# Reshaping an antibody against EthD

Our target is the EthD protein from Micrococcales, possibly a single domain of it. The site runs from a helix, through a largely looping stretch, to a strand.

Here is the target: MDHASTGLLIVTTTPAPGVSEPDFHRWYDEVHVPELRQRVPGIESVERYRGSDAEHPTRFVAVYRISRPANDVLADMRTPGVPGAAAFVDVAAHPPVIAGFDAIG

And our starting antibody Fv: VH: QVQLKQSGAELMKPGASVKISCKATGYTINLHPMEWVKQRPGHGLEWIGEIILMMNEINYNEKFKGKATLTADTSSNTAYMQLSSLTSEDSAVYYCARAKTDDDNFLVPLGMDFWGQGTSVTVSS VL: DIQLTQSPASLSASVGETVTITCRASGNANKWLAWYQQKQGKSPQLLVYNADSLLDGVPSRFSGSGSGTQYSLKINSLQPEDFGNYYCQHLSNRTYTFGGGTKLELK

This is the structural model for those sequences.
Amino acid sequence: MDHASTGLLIVTTTPAPGVSEPDFHRWYDEVHVPELRQRVPGIESVERYRGSDAEHPTRFVAVYRISRPANDVLADMRTPGVPGAAAFVDVAAHPPVIAGFDAIG
Amino acid sequence: QVQLKQSGAELMKPGASVKISCKATGYTINLHPMEWVKQRPGHGLEWIGEIILMMNEINYNEKFKGKATLTADTSSNTAYMQLSSLTSEDSAVYYCARAKTDDDNFLVPLGMDFWGQGTSVTVSS
Amino acid sequence: DIQLTQSPASLSASVGETVTITCRASGNANKWLAWYQQKQGKSPQLLVYNADSLLDGVPSRFSGSGSGTQYSLKINSLQPEDFGNYYCQHLSNRTYTFGGGTKLELK
């Protein structure tokens, strides 16, 4: 139901050293996204993509469709008690990149 | 070893602008929010704002919107704060400080674990 | 925004005494609260985060506690180096607020 979406969050991640790709995807889809949606209002759906560069096969993107201003959703992701990703995501060599976008129309 | 080194003291005239630098060593400024704090005698500590390079986001205390402008140069690992339209109310010590983030959720700020040495700005009357 | 009221504003104590500084929030701070020490002429130093977590390297005679609207910093068996100013800080998802400070002086 796309009429609820007013923007996007685009999150690029790389699995942490030693985390297998199947374990990363299982955690992301079955744990991380559900916990975020429970704690951060306005996340309507999440679609996941693999980077197309064969030389960087472990770069992944999550596209969050959101129903609130992007800056408000981003602020809520920074709230203490919102579950994080540090055990599964590289935060050093290839740290996450997080960007919010509001619908133009 | 994490260190924040700020630019030196500034003596300024009313109406001028000043730009304070904060060079980080021991970590890359992309990995932690950089905070800015004002301290005047008798007024304690006031949060000015933060720049969060991982999220491409800058947040200001409403009181300092239009007064302070936060920027960063990742190639030199340096954050900056510019203060515009200076008045005597802007005479203070200004700090940059690194946000400590939660070990599990690296977006969540917990406090300011490393501070610069402070930059004294004096605006003549 | 949550406002913070520290008490007392100043406190005189002797080496070896135990002191408690309080920080009252105008609304539920959810333990998102830090404590800082600032000695004269120096930058603030983080002591406690999340209301009760001691930063590595801070002496164990410091402890934080509290929840909801009431928070405390306790210093057991004061040492000469503990005198100075203390600030609490609330960290929300967008804004940060400092308390007015407490000056701890040698009696």
């Amino acid at each position: 139901m796309d009429h609820a979406s007013t923007g996007l969050l685009i999150v690029t991640t790389t699995p942490a050293p030693g985390v297998s790709e199947p374990d990363f995807h299982r955690w992301y889809d079955e744990v991380h996204v559900p916990e975020l949606r429970q704690r951060v209002p306005g996340i309507e759906s999440v679609e996941r993509y693999r980077g197309s560069d064969a030389e960087h096969p472990t770069r992944f993107v999550a596209v969050y469709r959101i129903s609130r201003p992007a800056n408000d959703v981003l602020a809520d992701m920074r709230t203490p008690g919102v579950p994080g990703a540090a055990a599964f995501v590289d935060v050093a060599a290839h740290p996450p990149v997080i960007a919010g976008f509001d619908a133009i129309g | 070893q994490v260190q924040l080194k700020q630019s030196g003291a500034e003596l300024m005239k009313p109406g001028a602008s000043v730009k304070i630098s904060c060079k980080a060593t021991g970590y890359t400024i992309n990995l932690h929010p950089m905070e800015w704090v004002k301290q005047r005698p008798g007024h304690g500590l006031e949060w000015i704002g933060e720049i969060i390079l991982m999220m491409n986001e800058i947040n200001y205390n409403e009181k300092f919107k239009g007064k302070a402008t936060l920027t960063a140069d990742t190639s030199s690992n340096t954050a900056y704060m510019q203060l515009s339209s200076l008045t005597s109310e802007d005479s203070a010590v200004y700090y940059c400080a690194r946000a400590k983030t939660d070990d599990d959720n690296f977006l969540v700020p917990l406090g300011m674990d490393f501070w610069g040495q402070g930059t004294s700005v004096t605006v003549s009357s | 925004d949550i406002q913070l009221t520290q008490s007392p504003a100043s406190l005189s104590a002797s080496v070896g005494e135990t002191v408690t500084i309080t920080c009252r929030a105008s609304g539920n701070a959810n333990k998102w609260l830090a404590w800082y020490q600032q000695k004269q002429g120096k930058s603030p130093q983080l002591l406690v985060y999340n209301a009760d977590s001691l930063l590595d390297g801070v002496p164990s005679r410091f402890s934080g506690s509290g929840s909801g609207t009431q928070y405390s910093l306790k210093i057991n068996s004061l040492q000469p180096e503990d005198f100075g100013n203390y600030y609490c800080q609330h960290l929300s998802n967008r804004t940060y607020t400092f308390g007015g400070g407490t000056k701890l002086e040698l009696k």

Every structure and outcome here is a computer prediction, untested by experiment. Numbering is sequential along each chain. Antibody residues are labelled heavy or light; all others are the target's.

At the outset, the antibody surrounds Arg78, with heavy Glu50 supplying a salt bridge. Each round makes several swaps in the best design so far, the parent sequence.

## Round 1: heavy valine 108 to alanine, proline 109 to threonine

This pair is expected to give a stronger binder, and we keep both swaps. Heavy Ala108 touches only Pro80, giving up Arg78 and Thr79. Heavy Thr109, however, replaces packing against Arg78 with a hydrogen bond, which may compensate.

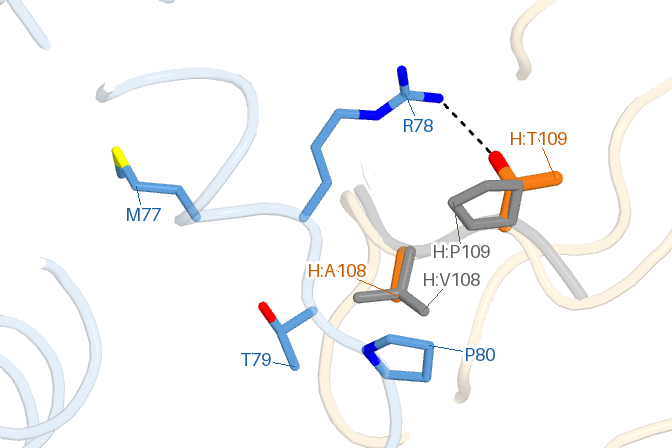
Heavy valine 108 to alanine and proline 109 to threonine beside Arg78 and Pro80, with old side chains gray, new ones orange and target residues blue. These views use one predicted model apiece and draw its polar contacts as dashes; the text goes by what most predictions agree on, which may be fewer bonds.

## Round 2: heavy threonine 28 to asparagine, glutamate 57 to leucine, alanine 108 to valine

We expect a much stronger binder, so this becomes the parent sequence. Heavy Val108 regains Arg78 and Thr79, and heavy Leu57 rests against Asn71, which glutamate only grazed. Heavy position 28 makes no lasting contact either way, so added packing is the likelier explanation.

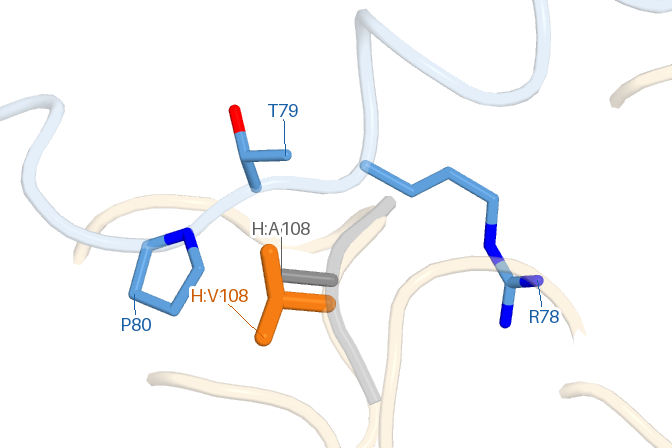
Heavy alanine 108 to valine, with Arg78, Thr79 and Pro80.

## Round 3: heavy asparagine 105 to arginine, leucine 107 to serine; light arginine 94 to tyrosine

The prediction is a much weaker binder that cannot be placed reliably. In the parent sequence, heavy Leu107 nestles against Met77, Arg78 and Ile98, while light Arg94 pairs with Asp72. Serine probably cannot fill that space, and tyrosine lacks the charge.

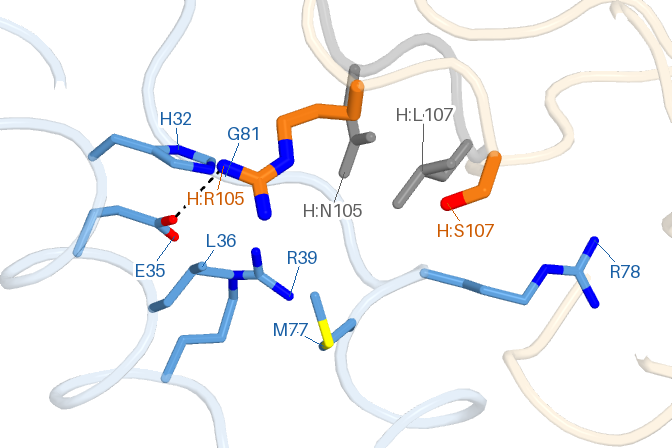
Heavy asparagine 105 to arginine and leucine 107 to serine, with Arg39, Met77 and Arg78.

## Round 4: heavy aspartate 104 to methionine, leucine 107 to tyrosine; light arginine 94 to tyrosine

This variant is expected to bind much more weakly. Heavy Tyr107 keeps leucine's contacts, but heavy Met104 loses a backbone hydrogen bond with Ala85. Light Tyr94 trades the Asp72 salt bridge for a hydrogen bond to Asp76, possibly a poor exchange.

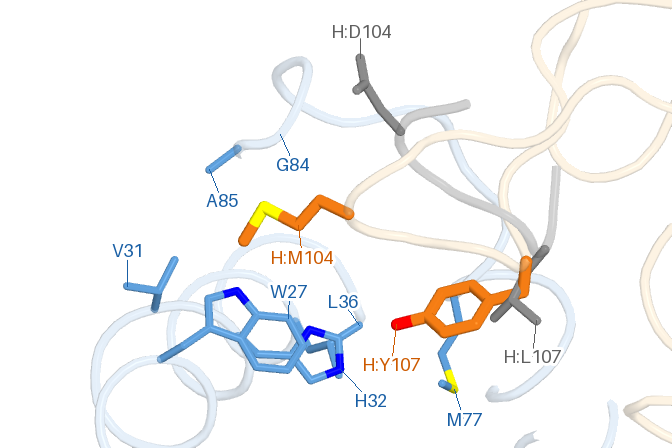
Heavy leucine 107 to tyrosine and aspartate 104 to methionine, with Val31, Met77 and Ala85.

## Round 5: heavy phenylalanine 106 to threonine, leucine 107 to phenylalanine; light arginine 94 to glutamine

Here we expect a weaker binder. Heavy Phe106 spans Ala85, Ala86, Val89, Val91 and Pro96, a nonpolar patch where threonine reaches only Val91. Heavy Phe107 exchanges Met77 for Pro96, and light Gln94 forfeits the salt bridge.

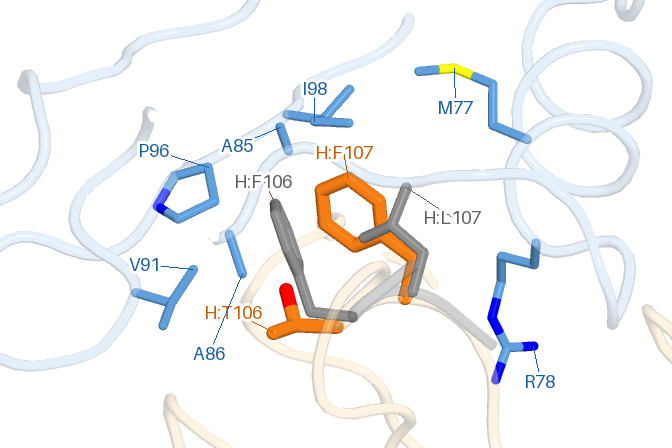
Heavy leucine 107 to phenylalanine and phenylalanine 106 to threonine, with Met77, Val91 and Pro96.

## Round 6: heavy proline 33 to tyrosine, leucine 107 to valine

A much weaker binder is predicted, with no trustworthy placement. Heavy Pro33 only skims Arg78, so tyrosine might crowd it, while valine may fall short of leucine's partners.

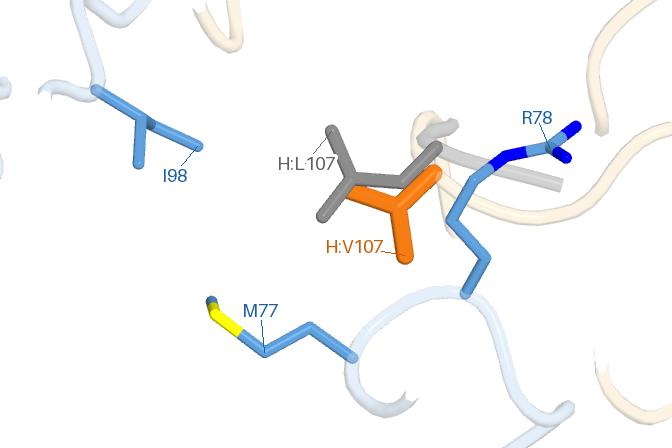
Heavy leucine 107 to valine, with Met77, Arg78 and Ile98.

## Round 7: heavy leucine 31 to tyrosine, methionine 54 to valine

Predicted binding is much weaker. Heavy Tyr31 adds a hydrogen bond to the Ala92 backbone, but heavy Val54 loses Pro96, and neighbouring heavy Met55 loses Ile98. The lost packing seems to outweigh the new bond.

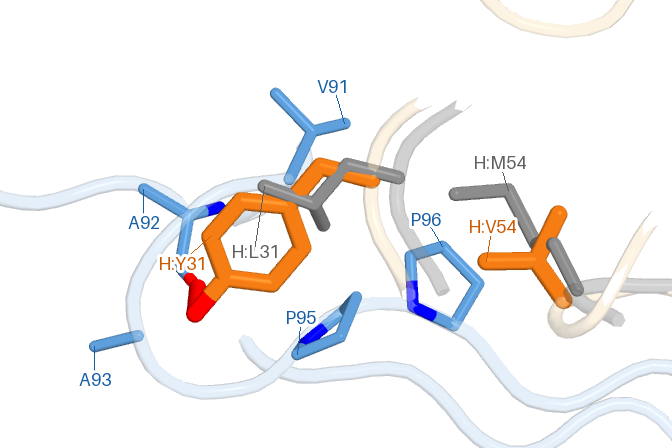
Heavy leucine 31 to tyrosine and methionine 54 to valine, with Ala92, Pro95 and Pro96.

## Round 8: heavy leucine 57 to glutamate, alanine 99 to glycine; light leucine 55 to alanine

We again expect a much weaker binder. Heavy Glu57 loses the packing on Asn71, and heavy Asn56 its hydrogen bond to the Ile98 backbone. The other swapped positions lack stable contacts, so suspicion falls on glutamate.

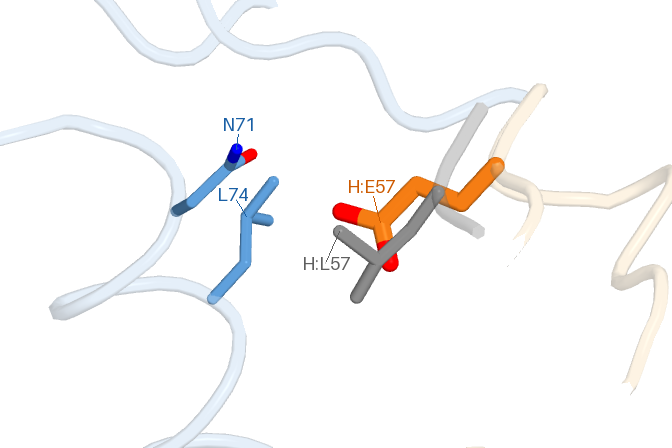
Heavy leucine 57 to glutamate, with Asn71 and Leu74.

## Round 9: heavy methionine 54 to tyrosine, valine 108 to leucine; light asparagine 93 to aspartate

Together, these are expected to weaken binding greatly. Heavy Leu108 keeps valine's partners, but heavy Tyr54 loses Pro96. Light Asp93 abandons asparagine's hydrogen bonds with Ala75, Asp76 and Arg78, perhaps because Asp76 repels it.

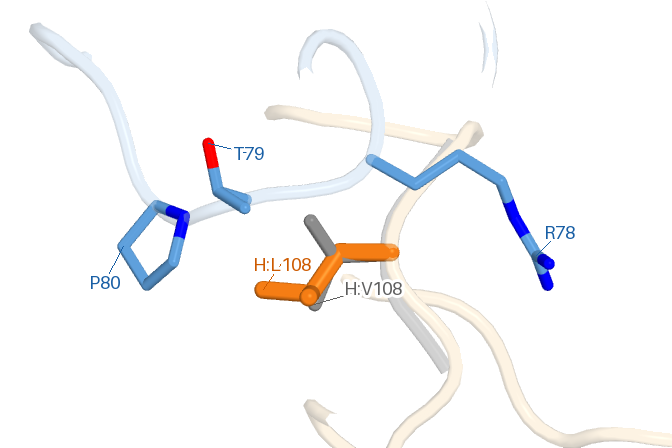
Heavy valine 108 to leucine, with Arg78, Thr79 and Pro80.

## Round 10: heavy leucine 31 to phenylalanine, asparagine 59 to methionine; light tyrosine 96 to phenylalanine

Expected binding is about unchanged, and the parent sequence stays. Heavy Phe31 retains Pro95, and heavy position 59 remains peripheral. Light Phe96 lacks the hydroxyl that bonds to Arg78, so that bond may be dispensable, or offset by new contacts elsewhere.

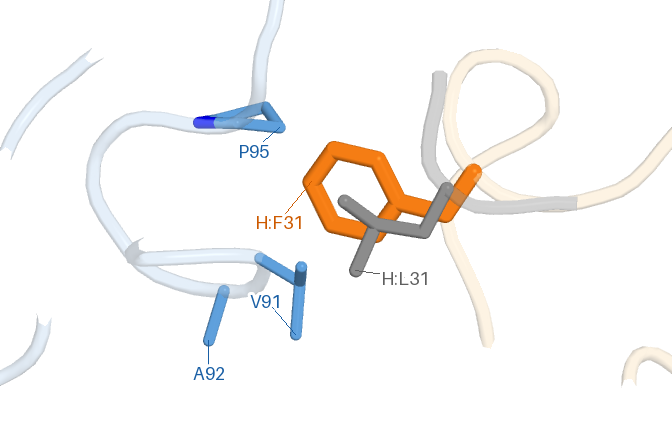
Heavy leucine 31 to phenylalanine, with Ala92 and Pro95.

## Round 11: heavy leucine 31 to proline, phenylalanine 106 to leucine, leucine 107 to tyrosine

The result is expected to be a much weaker binder. Heavy Tyr107 preserves leucine's contacts, but heavy Pro31 lets go of Ala92 and Pro95. Heavy Leu106 reaches only Val91, suggesting that this patch needs a ring's breadth.

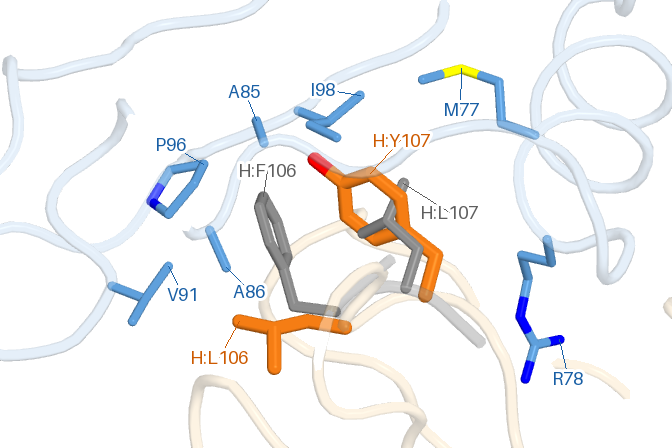
Heavy leucine 107 to tyrosine and phenylalanine 106 to leucine, with Met77, Val91 and Ile98.

## Round 12: heavy asparagine 56 to aspartate, phenylalanine 106 to tyrosine, valine 108 to serine

A weaker binder is expected. Heavy Tyr106 covers most of the patch, but heavy Asp56 loses the Ile98 bond, plausibly because its side chain cannot donate hydrogen. Heavy Ser108 trades packing for hydrogen bonds to the Arg78 and Thr79 backbone.

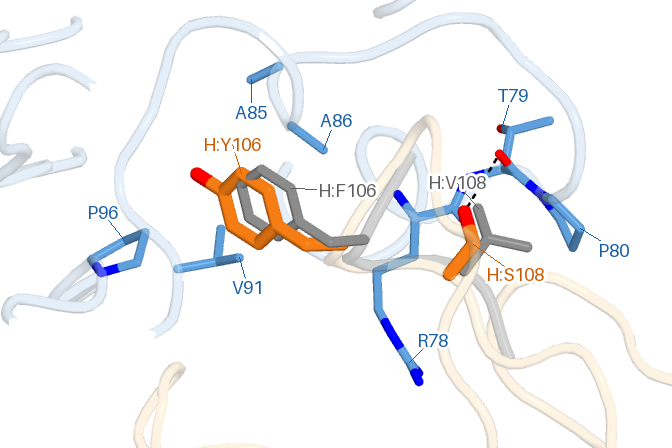
Heavy phenylalanine 106 to tyrosine and valine 108 to serine, with Thr79, Pro80 and Val91.

## Round 13: heavy alanine 99 to glycine, phenylalanine 106 to tyrosine, threonine 109 to proline

We expect a stronger binder, and all three swaps enter the parent sequence. Heavy Tyr106 holds the patch except Ala86, heavy Pro109 packs against Arg78 instead of hydrogen bonding, and heavy Gly99 stays off the target. These contacts do not explain the gain.

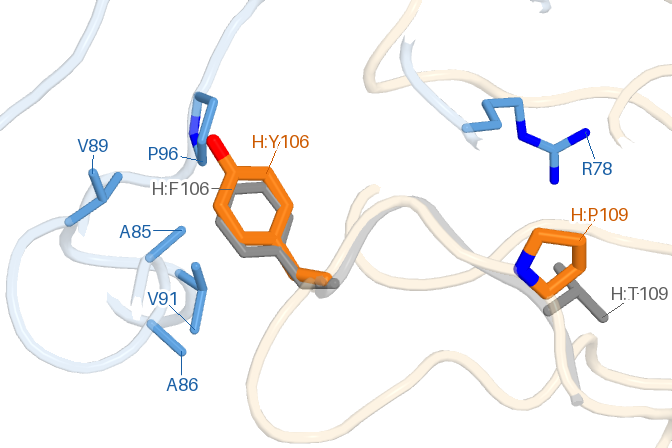
Heavy phenylalanine 106 to tyrosine and threonine 109 to proline, with Arg78, Val89 and Val91.

## Round 14: heavy isoleucine 52 to aspartate, leucine 57 to lysine; light arginine 94 to glutamine

This is expected to be a much weaker binder, and its placement is uncertain. Charges replace the heavy side chains that lean on Arg78 and Asn71, while Asp72 loses its positive partner. Any of these could contribute.

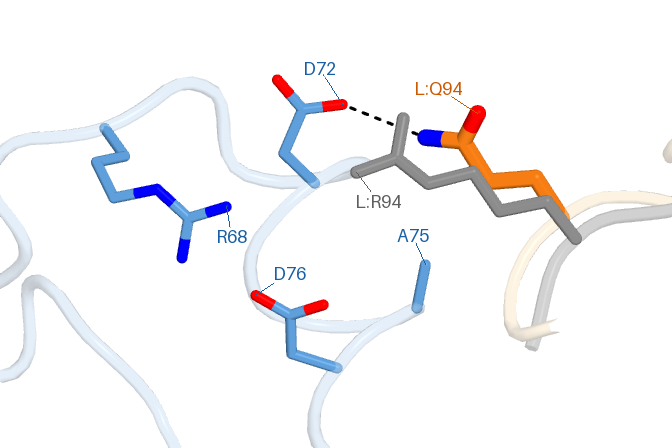
Light arginine 94 to glutamine, with Asp72 and Ala75.

## Round 15: heavy leucine 31 to arginine, aspartate 103 to glycine; light tyrosine 96 to histidine

Much weaker binding is predicted. Heavy Arg31 leaves Pro95 for Ala92, light His96 loses the Arg78 bond, and heavy position 103 remains marginal. Heavy Met55 and heavy Tyr106 also shed packing, suggesting a wider disturbance.

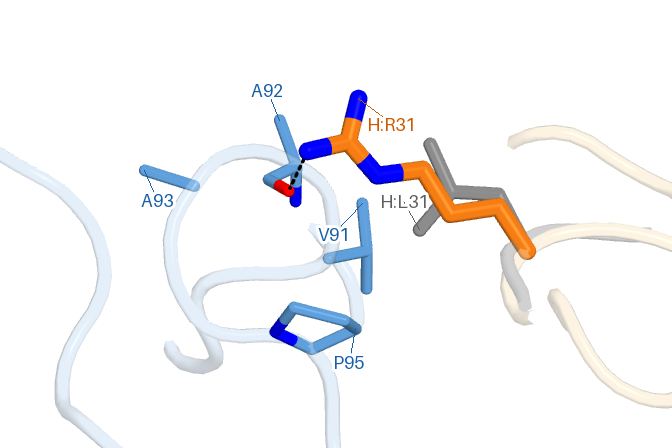
Heavy leucine 31 to arginine, with Ala92 and Pro95.

## Round 16: heavy methionine 55 to glutamate, tyrosine 106 to glutamate; light arginine 94 to phenylalanine

We expect a much weaker binder, and no dependable arrangement emerges. Glutamates probably suit neither the Leu74 and Ile98 surface under heavy Met55 nor the nonpolar patch under heavy Tyr106. Phenylalanine cannot form the Asp72 salt bridge.

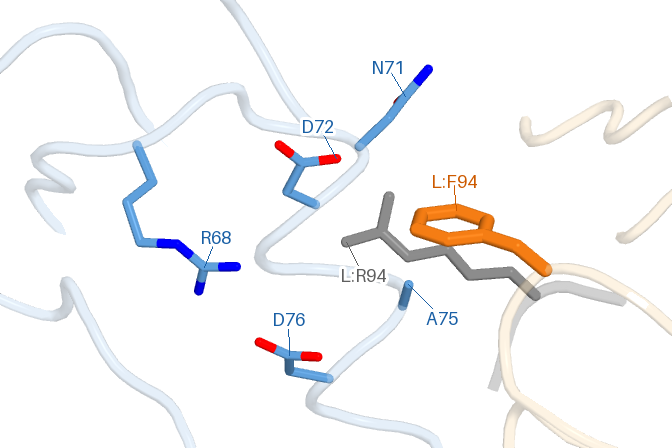
Light arginine 94 to phenylalanine, overlaid on the parent sequence's pose, with Asp72 and Ala75.

## Round 17: heavy isoleucine 52 to tyrosine, asparagine 105 to isoleucine; light arginine 94 to tyrosine

This too is expected to bind much more weakly, with its position unresolved. Heavy Asn105 only brushes Gly81, so crowding at Arg78 by heavy Tyr52 or the missing salt bridge seems a likelier cause.

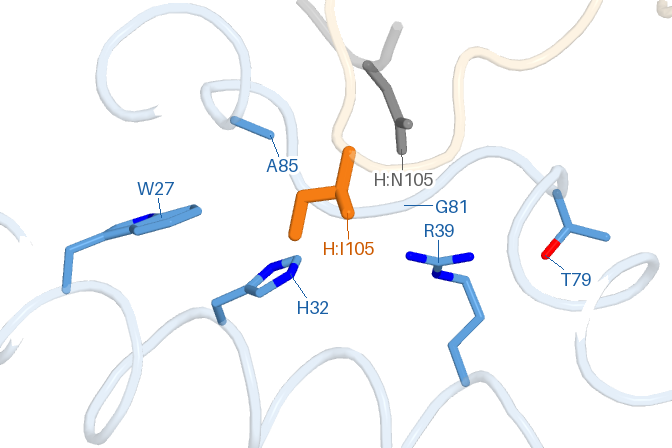
Heavy asparagine 105 to isoleucine, overlaid on the parent sequence's pose, with Thr79 and Gly81.

## Round 18: heavy asparagine 105 to serine; light arginine 94 to glycine, tyrosine 96 to leucine

The expectation is a much weaker binder. Heavy Ser105 stays peripheral, while light Gly94 gives up Asp72 and Ala75, and light Leu96 gives up Arg78. The light chain's hold on the helix appears to loosen.

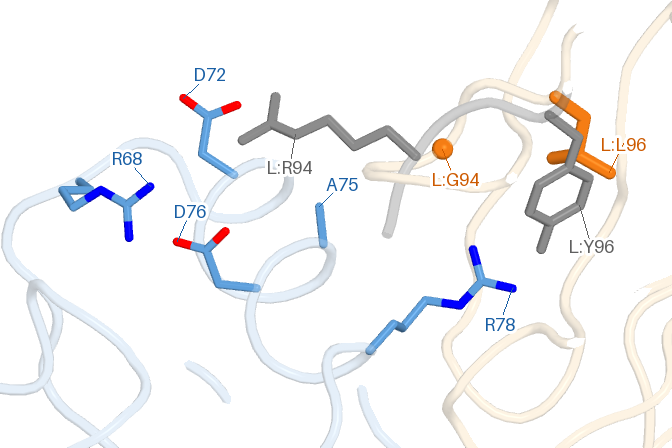
Light arginine 94 to glycine and tyrosine 96 to leucine, with Asp72 and Arg78.

## What this target wants

Our best design comes from round 13 and is expected to be a much stronger binder than the start. Its net changes are Asn28, Leu57, Gly99 and Tyr106, all in the heavy chain.

Here is its sequence: VH: QVQLKQSGAELMKPGASVKISCKATGYNINLHPMEWVKQRPGHGLEWIGEIILMMNLINYNEKFKGKATLTADTSSNTAYMQLSSLTSEDSAVYYCARGKTDDDNYLVPLGMDFWGQGTSVTVSS VL: DIQLTQSPASLSASVGETVTITCRASGNANKWLAWYQQKQGKSPQLLVYNADSLLDGVPSRFSGSGSGTQYSLKINSLQPEDFGNYYCQHLSNRTYTFGGGTKLELK

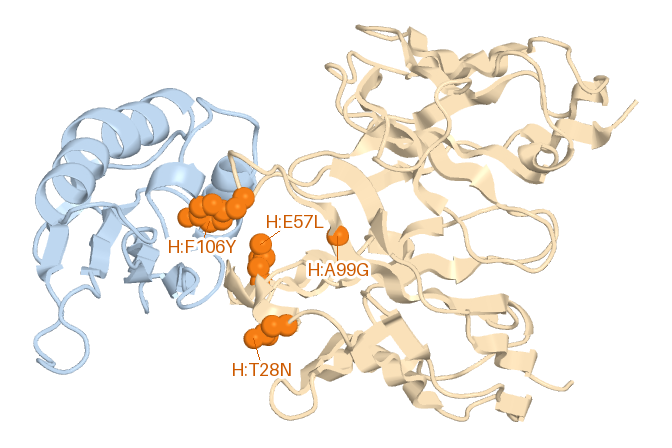
The final complex, with the target pale blue, the antibody pale orange and changed side chains as orange spheres.

The predictions favor enclosing Arg78 with a negative charge at heavy position 50 and aliphatic side chains at heavy positions 52, 107 and 109. They favor an aromatic ring at heavy position 106 over the nonpolar patch, methionines at heavy positions 54 and 55, and leucine at heavy position 57. The preferred polar partners are heavy Asn56 for the Ile98 backbone, light Asn93 for Asp76 and light Arg94 for Asp72.

They disfavor putting charges on nonpolar surfaces, shrinking the central packing residues and removing the Asp72 salt bridge. Because the swaps always come in groups, each of these preferences remains an inference.